# Designing a minibinder against a DUF5615 family PIN-like protein

The target is a DUF5615 family PIN-like protein from Cyclobacteriaceae bacterium.

Target sequence: MKLLADENIPLDTVELLEDAGYDVLSILKKYSGISDREIIHLSNKEERLIITFDKDFGFHVFDEGLLPKMGIIFLRDAELIPEKTAHLLIKLLQSGSSFKGNMTVVTEYFVRQRKFHV

Starting binder, 71 residues: QLLKKKDKFSPKSEKELKKLEKEMIKIAKKLKKVESSPDKNSKKAKKKIKKLKKKLKKLFKEYLDLMAKDQ

Structure prediction before any mutation:
């Protein structure tokens, strides 16, 4: 599973995901300052699932041609420590859920998914 | 412990999600029209694009907040 961690994902969370065997592209580490449109384009080019805390990120879902094909995970609990965030994500990624073509909202207590509208 | 999987939304929440989806699609179509016009770089067009994007961001925030609610 290939992941794209948005700039707001802590490097400690990225490290723990990498330790668990995931291929993670960290925007904070490698592409700091690029736009949300550029991130979606990059995610589609490299076939990566996007992970972000940013509520404003996904309005581009309704912009024609900028659908994140592998999906987006919106993390809602920004107060969680990086280790707990990583463990939450690993549980989700191992759950057998399909993320491709979906918006996935994740809280400490539940997961909700909804397909992108075109 | 296992995350509680997504279930269907309540009828009220589903109705509101669909309403928000329709409004966001309508705004996105207006935005596409302005961004594809020959005068897209005019001061008037740039102001309209900024206003439409701001509205779209606000609606999407409401959409995600609704998805994140416990039913």
């Amino acid at each position: 599973m290939k992941l794209l961690a948005d700039e707001n994902i802590p490097l400690d969370t990225v490290e723990l995901l990498e330790d668990a065997g995931y291929d993670v592209l960290s925007i904070l580490k490698k592409y700091s300052g690029i736009s949300d449109r550029e991130i979606i384009h990059l995610s589609n080019k490299e076939e990566r699932l996007i992970i972000t805390f940013d509520k404003d990120f996904g309005f581009h879902v309704f912009d024609e041609g900028l659908l994140p094909k592998m999906g987006i995970i919106f993390l809602r609990d920004a107060e969680l420590i990086p280790e707990k965030t990583a463990h939450l994500l690993i549980k989700l990624l191992q759950s057998g859920s399909s993320f491709k073509g979906n918006m996935t909202v994740v809280t400490e207590y539940f997961v909700r998914q909804r397909k992108f509208h075109v | 412990q296992l995350l509680k999987k997504k279930d269907k939304f309540s009828p009220k929440s589903e109705k509101e999600l669909k309403k928000l989806e329709k409004e966001m699609i309508k705004i996105a179509k207006k935005l596409k029209k302005v961004e594809s016009s020959p005068d897209k770089n005019s001061k008037k067009a740039k102001k309209k694009i900024k206003k439409l994007k701001k509205k779209l961001k606000k609606l999407f925030k409401e959409y995600l907040d609704l998805m994140a609610k416990d039913q």

Every structure and every binding outcome below was calculated, not observed in an experiment.

## K5->F/D7->N

Both swaps fell in the binder's N-terminal loop. K5 only grazed the target's S97 and V111, and D7 had no lasting contact. This variant was predicted to be a stronger binder than the start, so both swaps were carried forward. F5 now rested against the target's L92, S95, S97, V111 and Q113, while N7's side chain hydrogen-bonded to the backbone of Q113. The likely reason is that an aromatic ring suits this partly greasy patch better than a charged lysine does, though the two swaps were not separated.

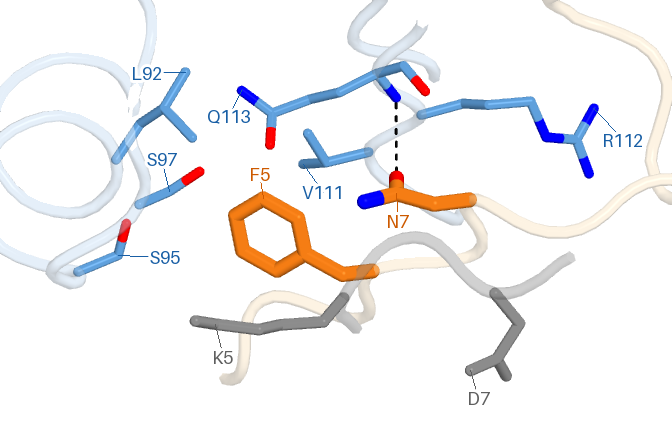
Close-up of K5->F and D7->N, with the old side chains in gray, the new ones in orange and the target's L92, S95, S97, V111, R112 and Q113 in blue. These views use one predicted model apiece and draw its polar contacts as dashes; the discussion ignores those that don't recur across predictions.

## L17->Q/E21->T/K32->I/L64->F

On binder helix 1, L17 lay against the target's R114, E21 formed a salt bridge with R114 and touched H117, and K32 had no steady partner. On helix 2, L64 sat against K55 and F74, and its backbone hydrogen-bonded to R76. The modelled interaction got much weaker, and the incumbent stayed. Q17 did hydrogen-bond to R114, I32 reached D63, and F64 touched K55, F74, R76 and V105. But T21 kept only nonpolar-type contacts, with F62 and H117. Losing the negative charge opposite R114 probably hurt, though four swaps came together.

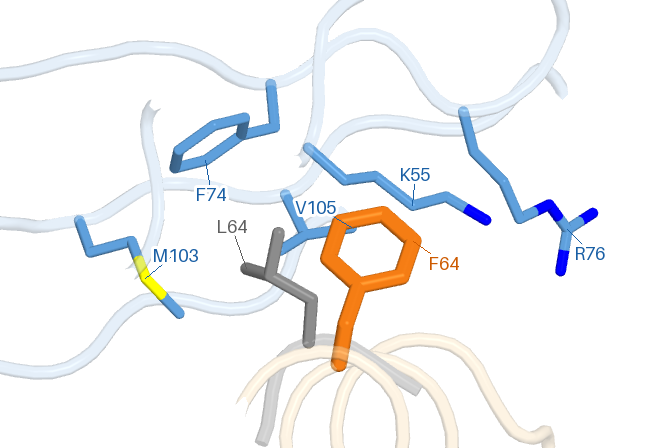
Close-up of L64->F, with the target's K55, F74, R76, M103 and V105.

## F5->L/F9->L/E14->D/K18->R

In the binder's loop, F5 covered the target's L92, S95, S97, V111 and Q113, and F9 lay on R112. On helix 1, E14 held a salt bridge with R114, which K18 merely brushed. In silico, this variant underperformed the incumbent by a wide margin and was dropped. L9 still touched R112 and D14 kept its salt bridge, but L5 lost all five old contacts and met only Y109. N7 also lost its bond to Q113. Leucine, smaller and not aromatic, may have anchored the loop less well; R18, a positive charge near R114, may have added to the cost.

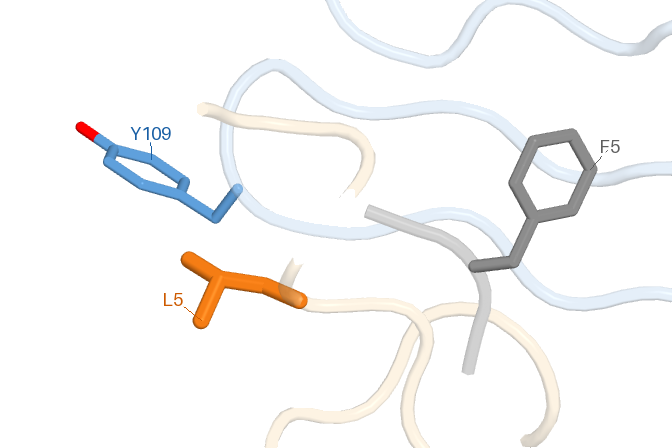
Close-up of F5->L, with the old binder laid onto the new pose and the target's Y109 shown.

## F5->Y/K29->Q/K57->R/D70->G

F5 again started from its five-residue patch. K29, on helix 1, touched nothing steadily; K57, on helix 2, lay against the target's F59; and D70, near the C-terminus, rested on F110. The variant was expected to be a weaker binder, so the incumbent remained. Y5 gained hydrogen bonds to S97 and Q113 and still touched V111, but no longer covered L92 or S95. R57 kept F59, Q29 stayed idle, and G70 lost F110. One reading is that tyrosine's added polarity did not repay the lost nonpolar cover.

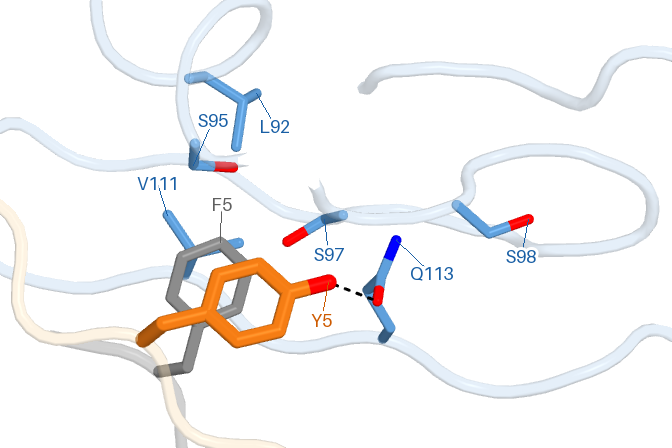
Close-up of F5->Y, with the target's L92, S95, S97, S98, V111 and Q113.

## Q1->S/K6->E/N7->D/K53->I

Q1 made a backbone hydrogen bond to the target's K91. K6 touched F110 and made backbone hydrogen bonds to V111 and R112. N7 held Q113 through its side chain, and K53, on helix 2, skimmed F59. The modelled interface deteriorated, and none of these swaps was kept. E6 did form a salt bridge with R112 and kept its backbone bond to V111, but S1 and D7 were left without steady contacts, and I53 gained nothing over K53. The new salt bridge apparently could not offset the losses, among them the bond that the neutral asparagine had made to Q113.

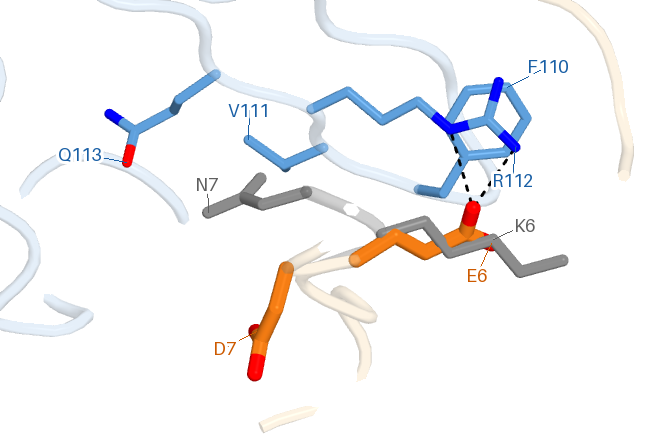
Close-up of K6->E and N7->D, with the target's F110, V111, R112 and Q113.

## F5->N/F9->Y/L64->Q/D65->Y

Before the change, F5 covered its usual patch and F9 lay on the target's R112. On helix 2, L64 touched K55 and F74 and made a backbone hydrogen bond to R76, while D65 formed a salt bridge with R76. The result was predicted to be neutral: about level with the incumbent, which was retained. N5 had no steady contact and Y65 lost the salt bridge. In return, Y9 reached R114 as well as R112, Q64 hydrogen-bonded to the backbone of K55, and N7 shifted its bond to the backbone of V111. Gains and losses may have cancelled, but the contacts do not show which swap helped or hurt.

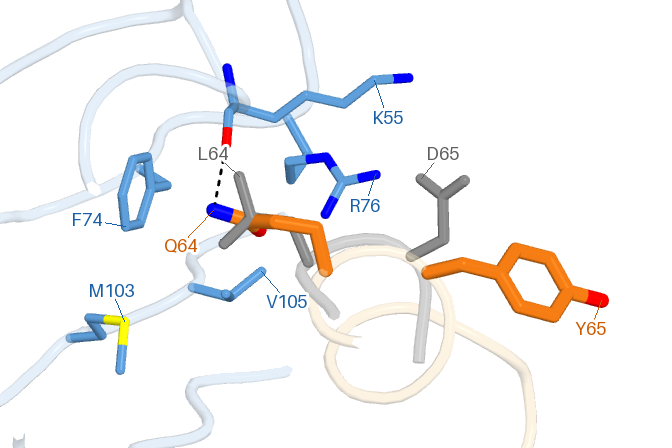
Close-up of L64->Q and D65->Y, with the target's K55, F74, R76, M103 and V105.

## E14->R/A68->M

E14 paired with the target's R114 in a salt bridge, while A68, near the end of helix 2, only grazed several residues, including R76 and V105. The pair was predicted to be deleterious, and the incumbent stood. M68 made fuller contact with K55, R76 and V105, plus a backbone hydrogen bond to R76, yet R14 had no steady partner. Replacing a negative charge with a positive one opposite R114 is the likelier problem, although M68 was never tested alone.

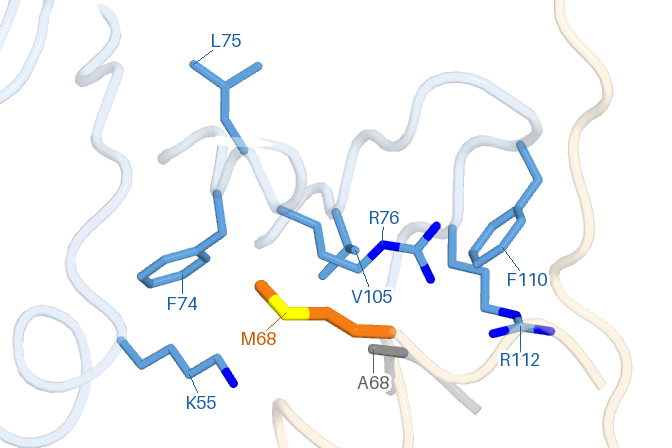
Close-up of A68->M, with the target's K55, F74, L75, R76, V105, F110 and R112.

## Q1->S/K53->L/L56->G/F60->M

Q1 held K91 of the target through its backbone. On helix 2, K53 skimmed F59, L56 lay against it, and F60 touched G58, F59, F62, F74 and M103. The modelled interface improved, and all four swaps joined the incumbent. S1 kept the backbone bond to K91. L53 now sat firmly against F59, G56 hardly met it, and M60 contacted F59, V61, F62 and F74. Helix 1 also moved onto F59 through M24, I27 and A28. A plausible cause is better nonpolar cover of F59, but no single swap can claim the gain.

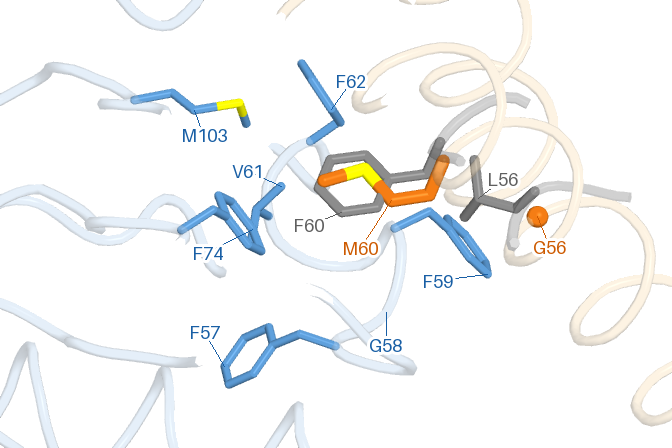
Close-up of F60->M and L56->G, with the target's F57, G58, F59, V61, F62, F74 and M103.

## F5->M/E21->Q/E35->D/A68->L

F5 still covered its five target residues. On helix 1, E21 touched F62 and formed a salt bridge with R114, and E35 formed one with R37. A68 made only light contacts. This variant was expected to be a far weaker binder and was set aside. M5 kept V111 and Q113 but lost L92, S95 and S97. Q21 kept F62 without the salt bridge, and D35 lost R37. L68 did gain R76, V105 and T107. The loss of two charge pairs probably mattered, alongside the thinner cover at position 5.

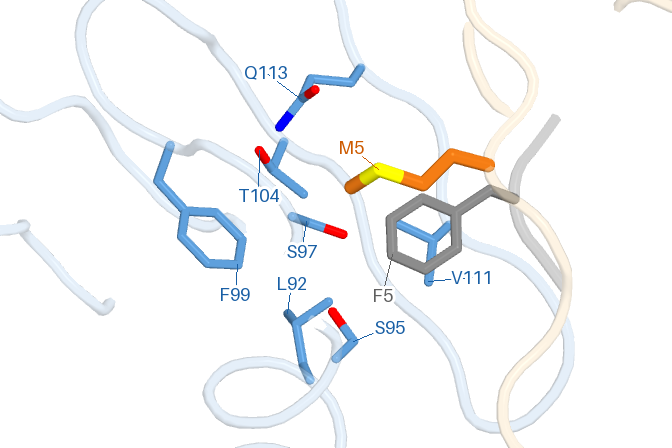
Close-up of F5->M, with the target's L92, S95, S97, F99, T104, V111 and Q113.

## N7->H/E21->K/E35->V/D70->T

N7 bonded to the target's Q113, E21 to R114, and E35 to R37, while D70 rested on F110. Against the incumbent, the variant underperformed in silico, and its swaps were not adopted. K21 found new hydrogen bonds to the backbone of F116 and V118 and kept F62, but H7 and V35 had no steady contacts and T70 only brushed F110 and R112. The simplest inference is that giving up both acidic partners of the target's arginines cost more than K21 gained.

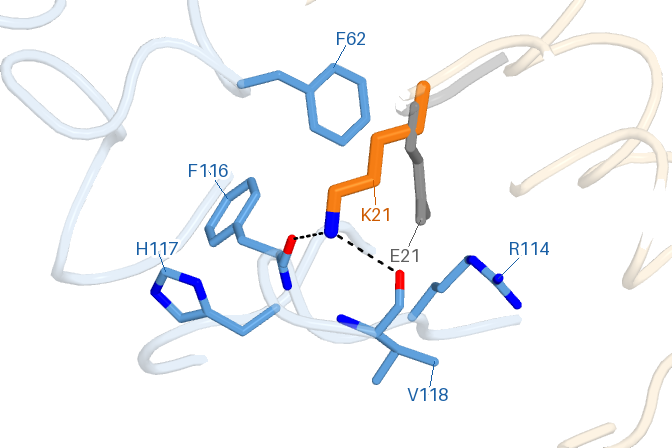
Close-up of E21->K, with the target's F62, R114, F116, H117 and V118.

## F5->Q/D70->P

Here F5 left its patch of L92, S95, S97, V111 and Q113, and D70 its place on the target's F110. The modelled interaction got weaker, leaving the incumbent in place. Q5 hydrogen-bonded to S97 and touched V111, but lost the rest; P70 only grazed F110 and R112. A polar, non-aromatic side chain probably covers the patch at position 5 less well, though P70 could have contributed.

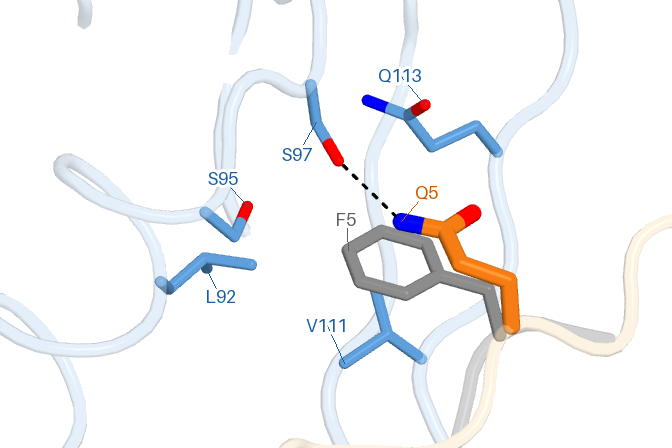
Close-up of F5->Q, with the target's L92, S95, S97, V111 and Q113.

## S1->D/K6->G/L31->T/L52->T

S1 and K6 both held the target through backbone hydrogen bonds, S1 to K91 and K6 to V111 and R112; K6 also touched F110. L31 on helix 1 and L52 on helix 2 skimmed F59. The modelled interface deteriorated sharply, and the incumbent was kept. D1 gained a salt bridge with K91. G6 kept only its bond to V111, and both threonines still skimmed F59. Losing K6's side chain and two greasy leucines may have hurt, but the contacts do not fully explain so large a drop.

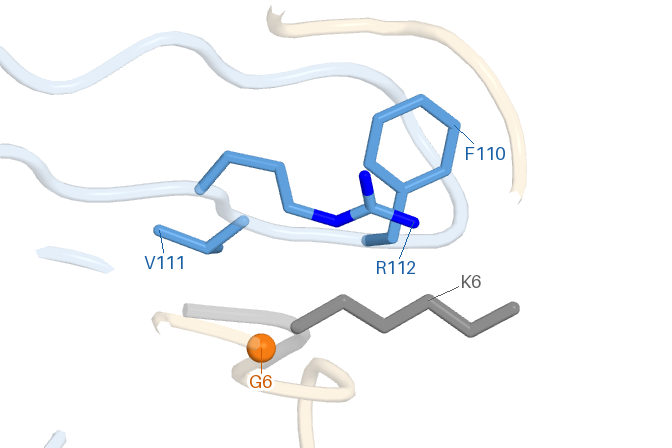
Close-up of K6->G, with the target's F110, V111 and R112.

## K4->R/M60->L

K4 touched the target's F110 and shared a backbone-to-backbone hydrogen bond with V111. M60 lay against F59, V61, F62 and F74. The combination was predicted to be a weaker binder, so neither swap was kept. R4 reproduced K4's contacts, while L60 lost V61, F62 and F74 and met D56, G58 and F59 instead. That points towards M60->L, perhaps because leucine is shorter than methionine, but the pair was not split.

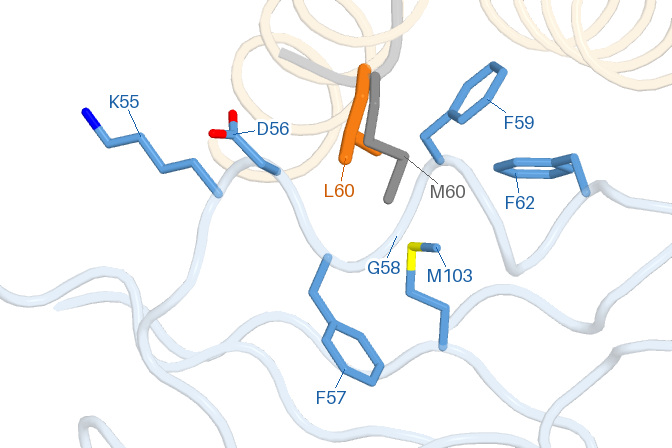
Close-up of M60->L, with the target's K55, D56, F57, G58, F59, F62 and M103.

## F5->I/M24->T

F5 covered its familiar patch, and M24, on helix 1, lay against the target's F59 and F62. This variant was predicted to be deleterious, and the incumbent held. I5 only brushed S97 and V111, whereas T24 kept both phenylalanines. Isoleucine is nonpolar but lacks the aromatic ring, which may be why it covered so little; threonine's polarity may also have counted.

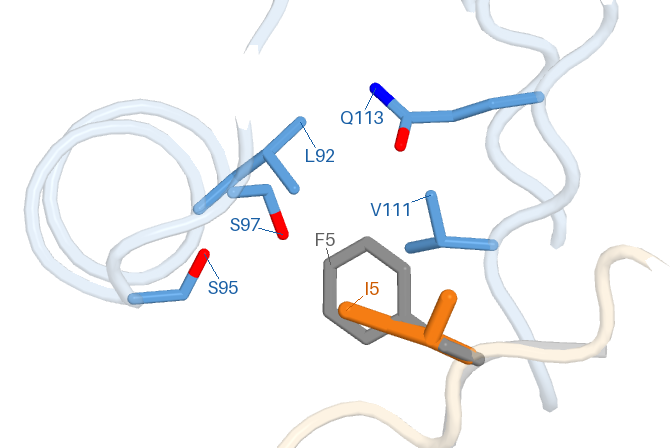
Close-up of F5->I, with the target's L92, S95, S97, V111 and Q113.

## L2->P/K4->R/A28->G/D70->P

L2 had no steady contact, and K4 held the target's F110 and V111. A28, on helix 1, touched F59 and D63, and D70 rested on F110. The variant outperformed the incumbent in silico, and all four swaps were carried forward. Yet R4 kept K4's contacts, P2 merely brushed K91, and both G28 and P70 touched their old partners more lightly. The contacts do not explain this gain.

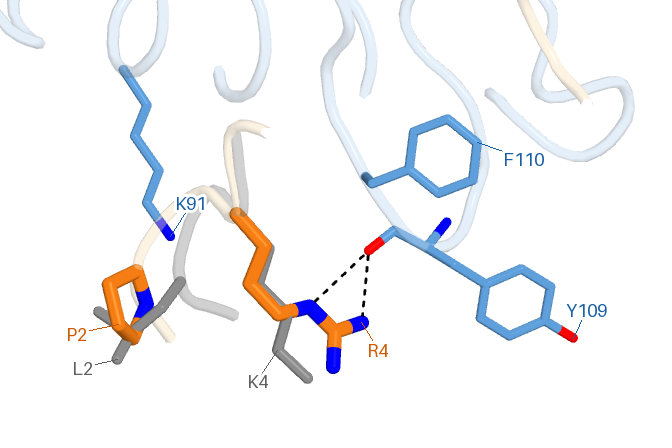
Close-up of K4->R and L2->P, with the target's K91, Y109 and F110.

## F5->M/I25->L/G56->M/M60->W

F5 covered its patch, I25 on helix 1 touched the target's F62, G56 skimmed F59, and M60 lay against F59, F62 and F74. The variant was expected to be a weaker binder, and the incumbent survived. M5 kept only V111 and Q113. L25 added V118, M56 gained F59, F62 and D63, and W60 touched many residues and hydrogen-bonded to the backbone of K55 and F57. However, M24 and I27 lost F59, and E35 swapped its salt bridge with R37 for a place near the like-charged D63. The bulkier side chains may have pushed helix 1 off its better contacts.

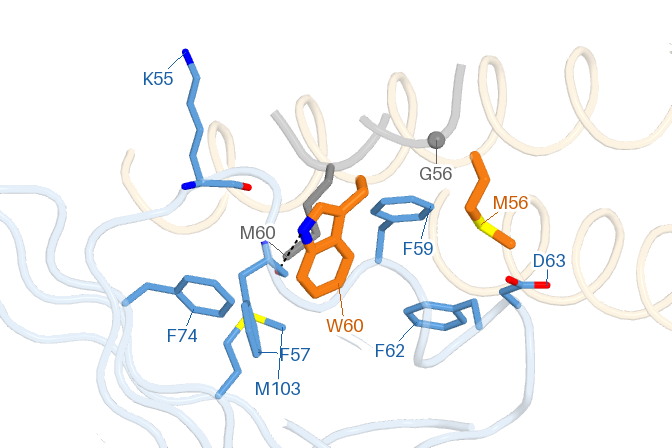
Close-up of M60->W and G56->M, with the target's K55, F57, F59, F62, D63, F74 and M103.

## The best design

The best design was the incumbent that came out of L2->P/K4->R/A28->G/D70->P. It also carried K5->F, D7->N, Q1->S, K53->L, L56->G and F60->M, and was predicted to be a far stronger binder than the start.

Final binder sequence: SPLRFKNKFSPKSEKELKKLEKEMIKIGKKLKKVESSPDKNSKKAKKKIKKLLKKGKKLMKEYLDLMAKPQ

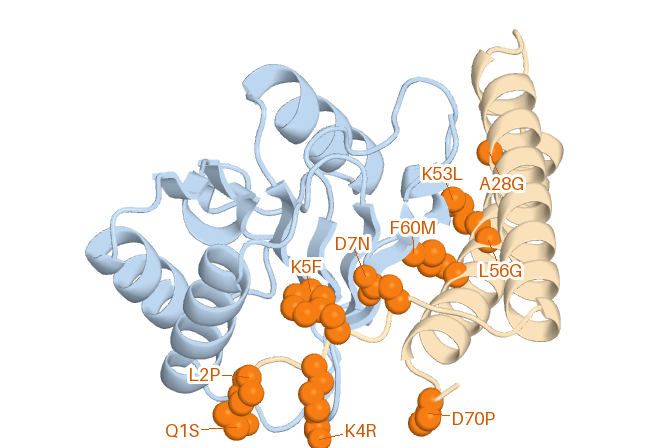
The whole final complex, with the target in pale blue, the binder in pale orange and the side chains that differ from the start as orange spheres.

## What this target wants from a binder

In the loop, the predictions favor phenylalanine at position 5, against the target's L92, S95, S97, V111 and Q113. No variant that replaced it beat the incumbent, although one carrying asparagine came out level. They also favor a neutral asparagine at position 7 to hold Q113; aspartate and histidine both lost that bond. Lysine or arginine can serve at position 4, while lysine at 6 looks safer than glutamate or glycine, whose variants also carried other swaps.

On the helices, the predictions favor glutamates at 14 and 21 facing R114, and at 35 facing R37. Positive charge at 14 or 21 is best avoided. The salt bridge from D65 to R76 looks less essential, since a variant without it broke even. Around F59, F62 and F74, nonpolar side chains fit: leucine at 53 and methionine at 24 and 60. At 60, both leucine and tryptophan appeared in weaker variants.

More contact was not enough by itself: larger side chains at 60 and 68 gained neighbors in variants that still lost ground. Proline at 70 appeared in both a better and a worse variant, so its own effect remains open.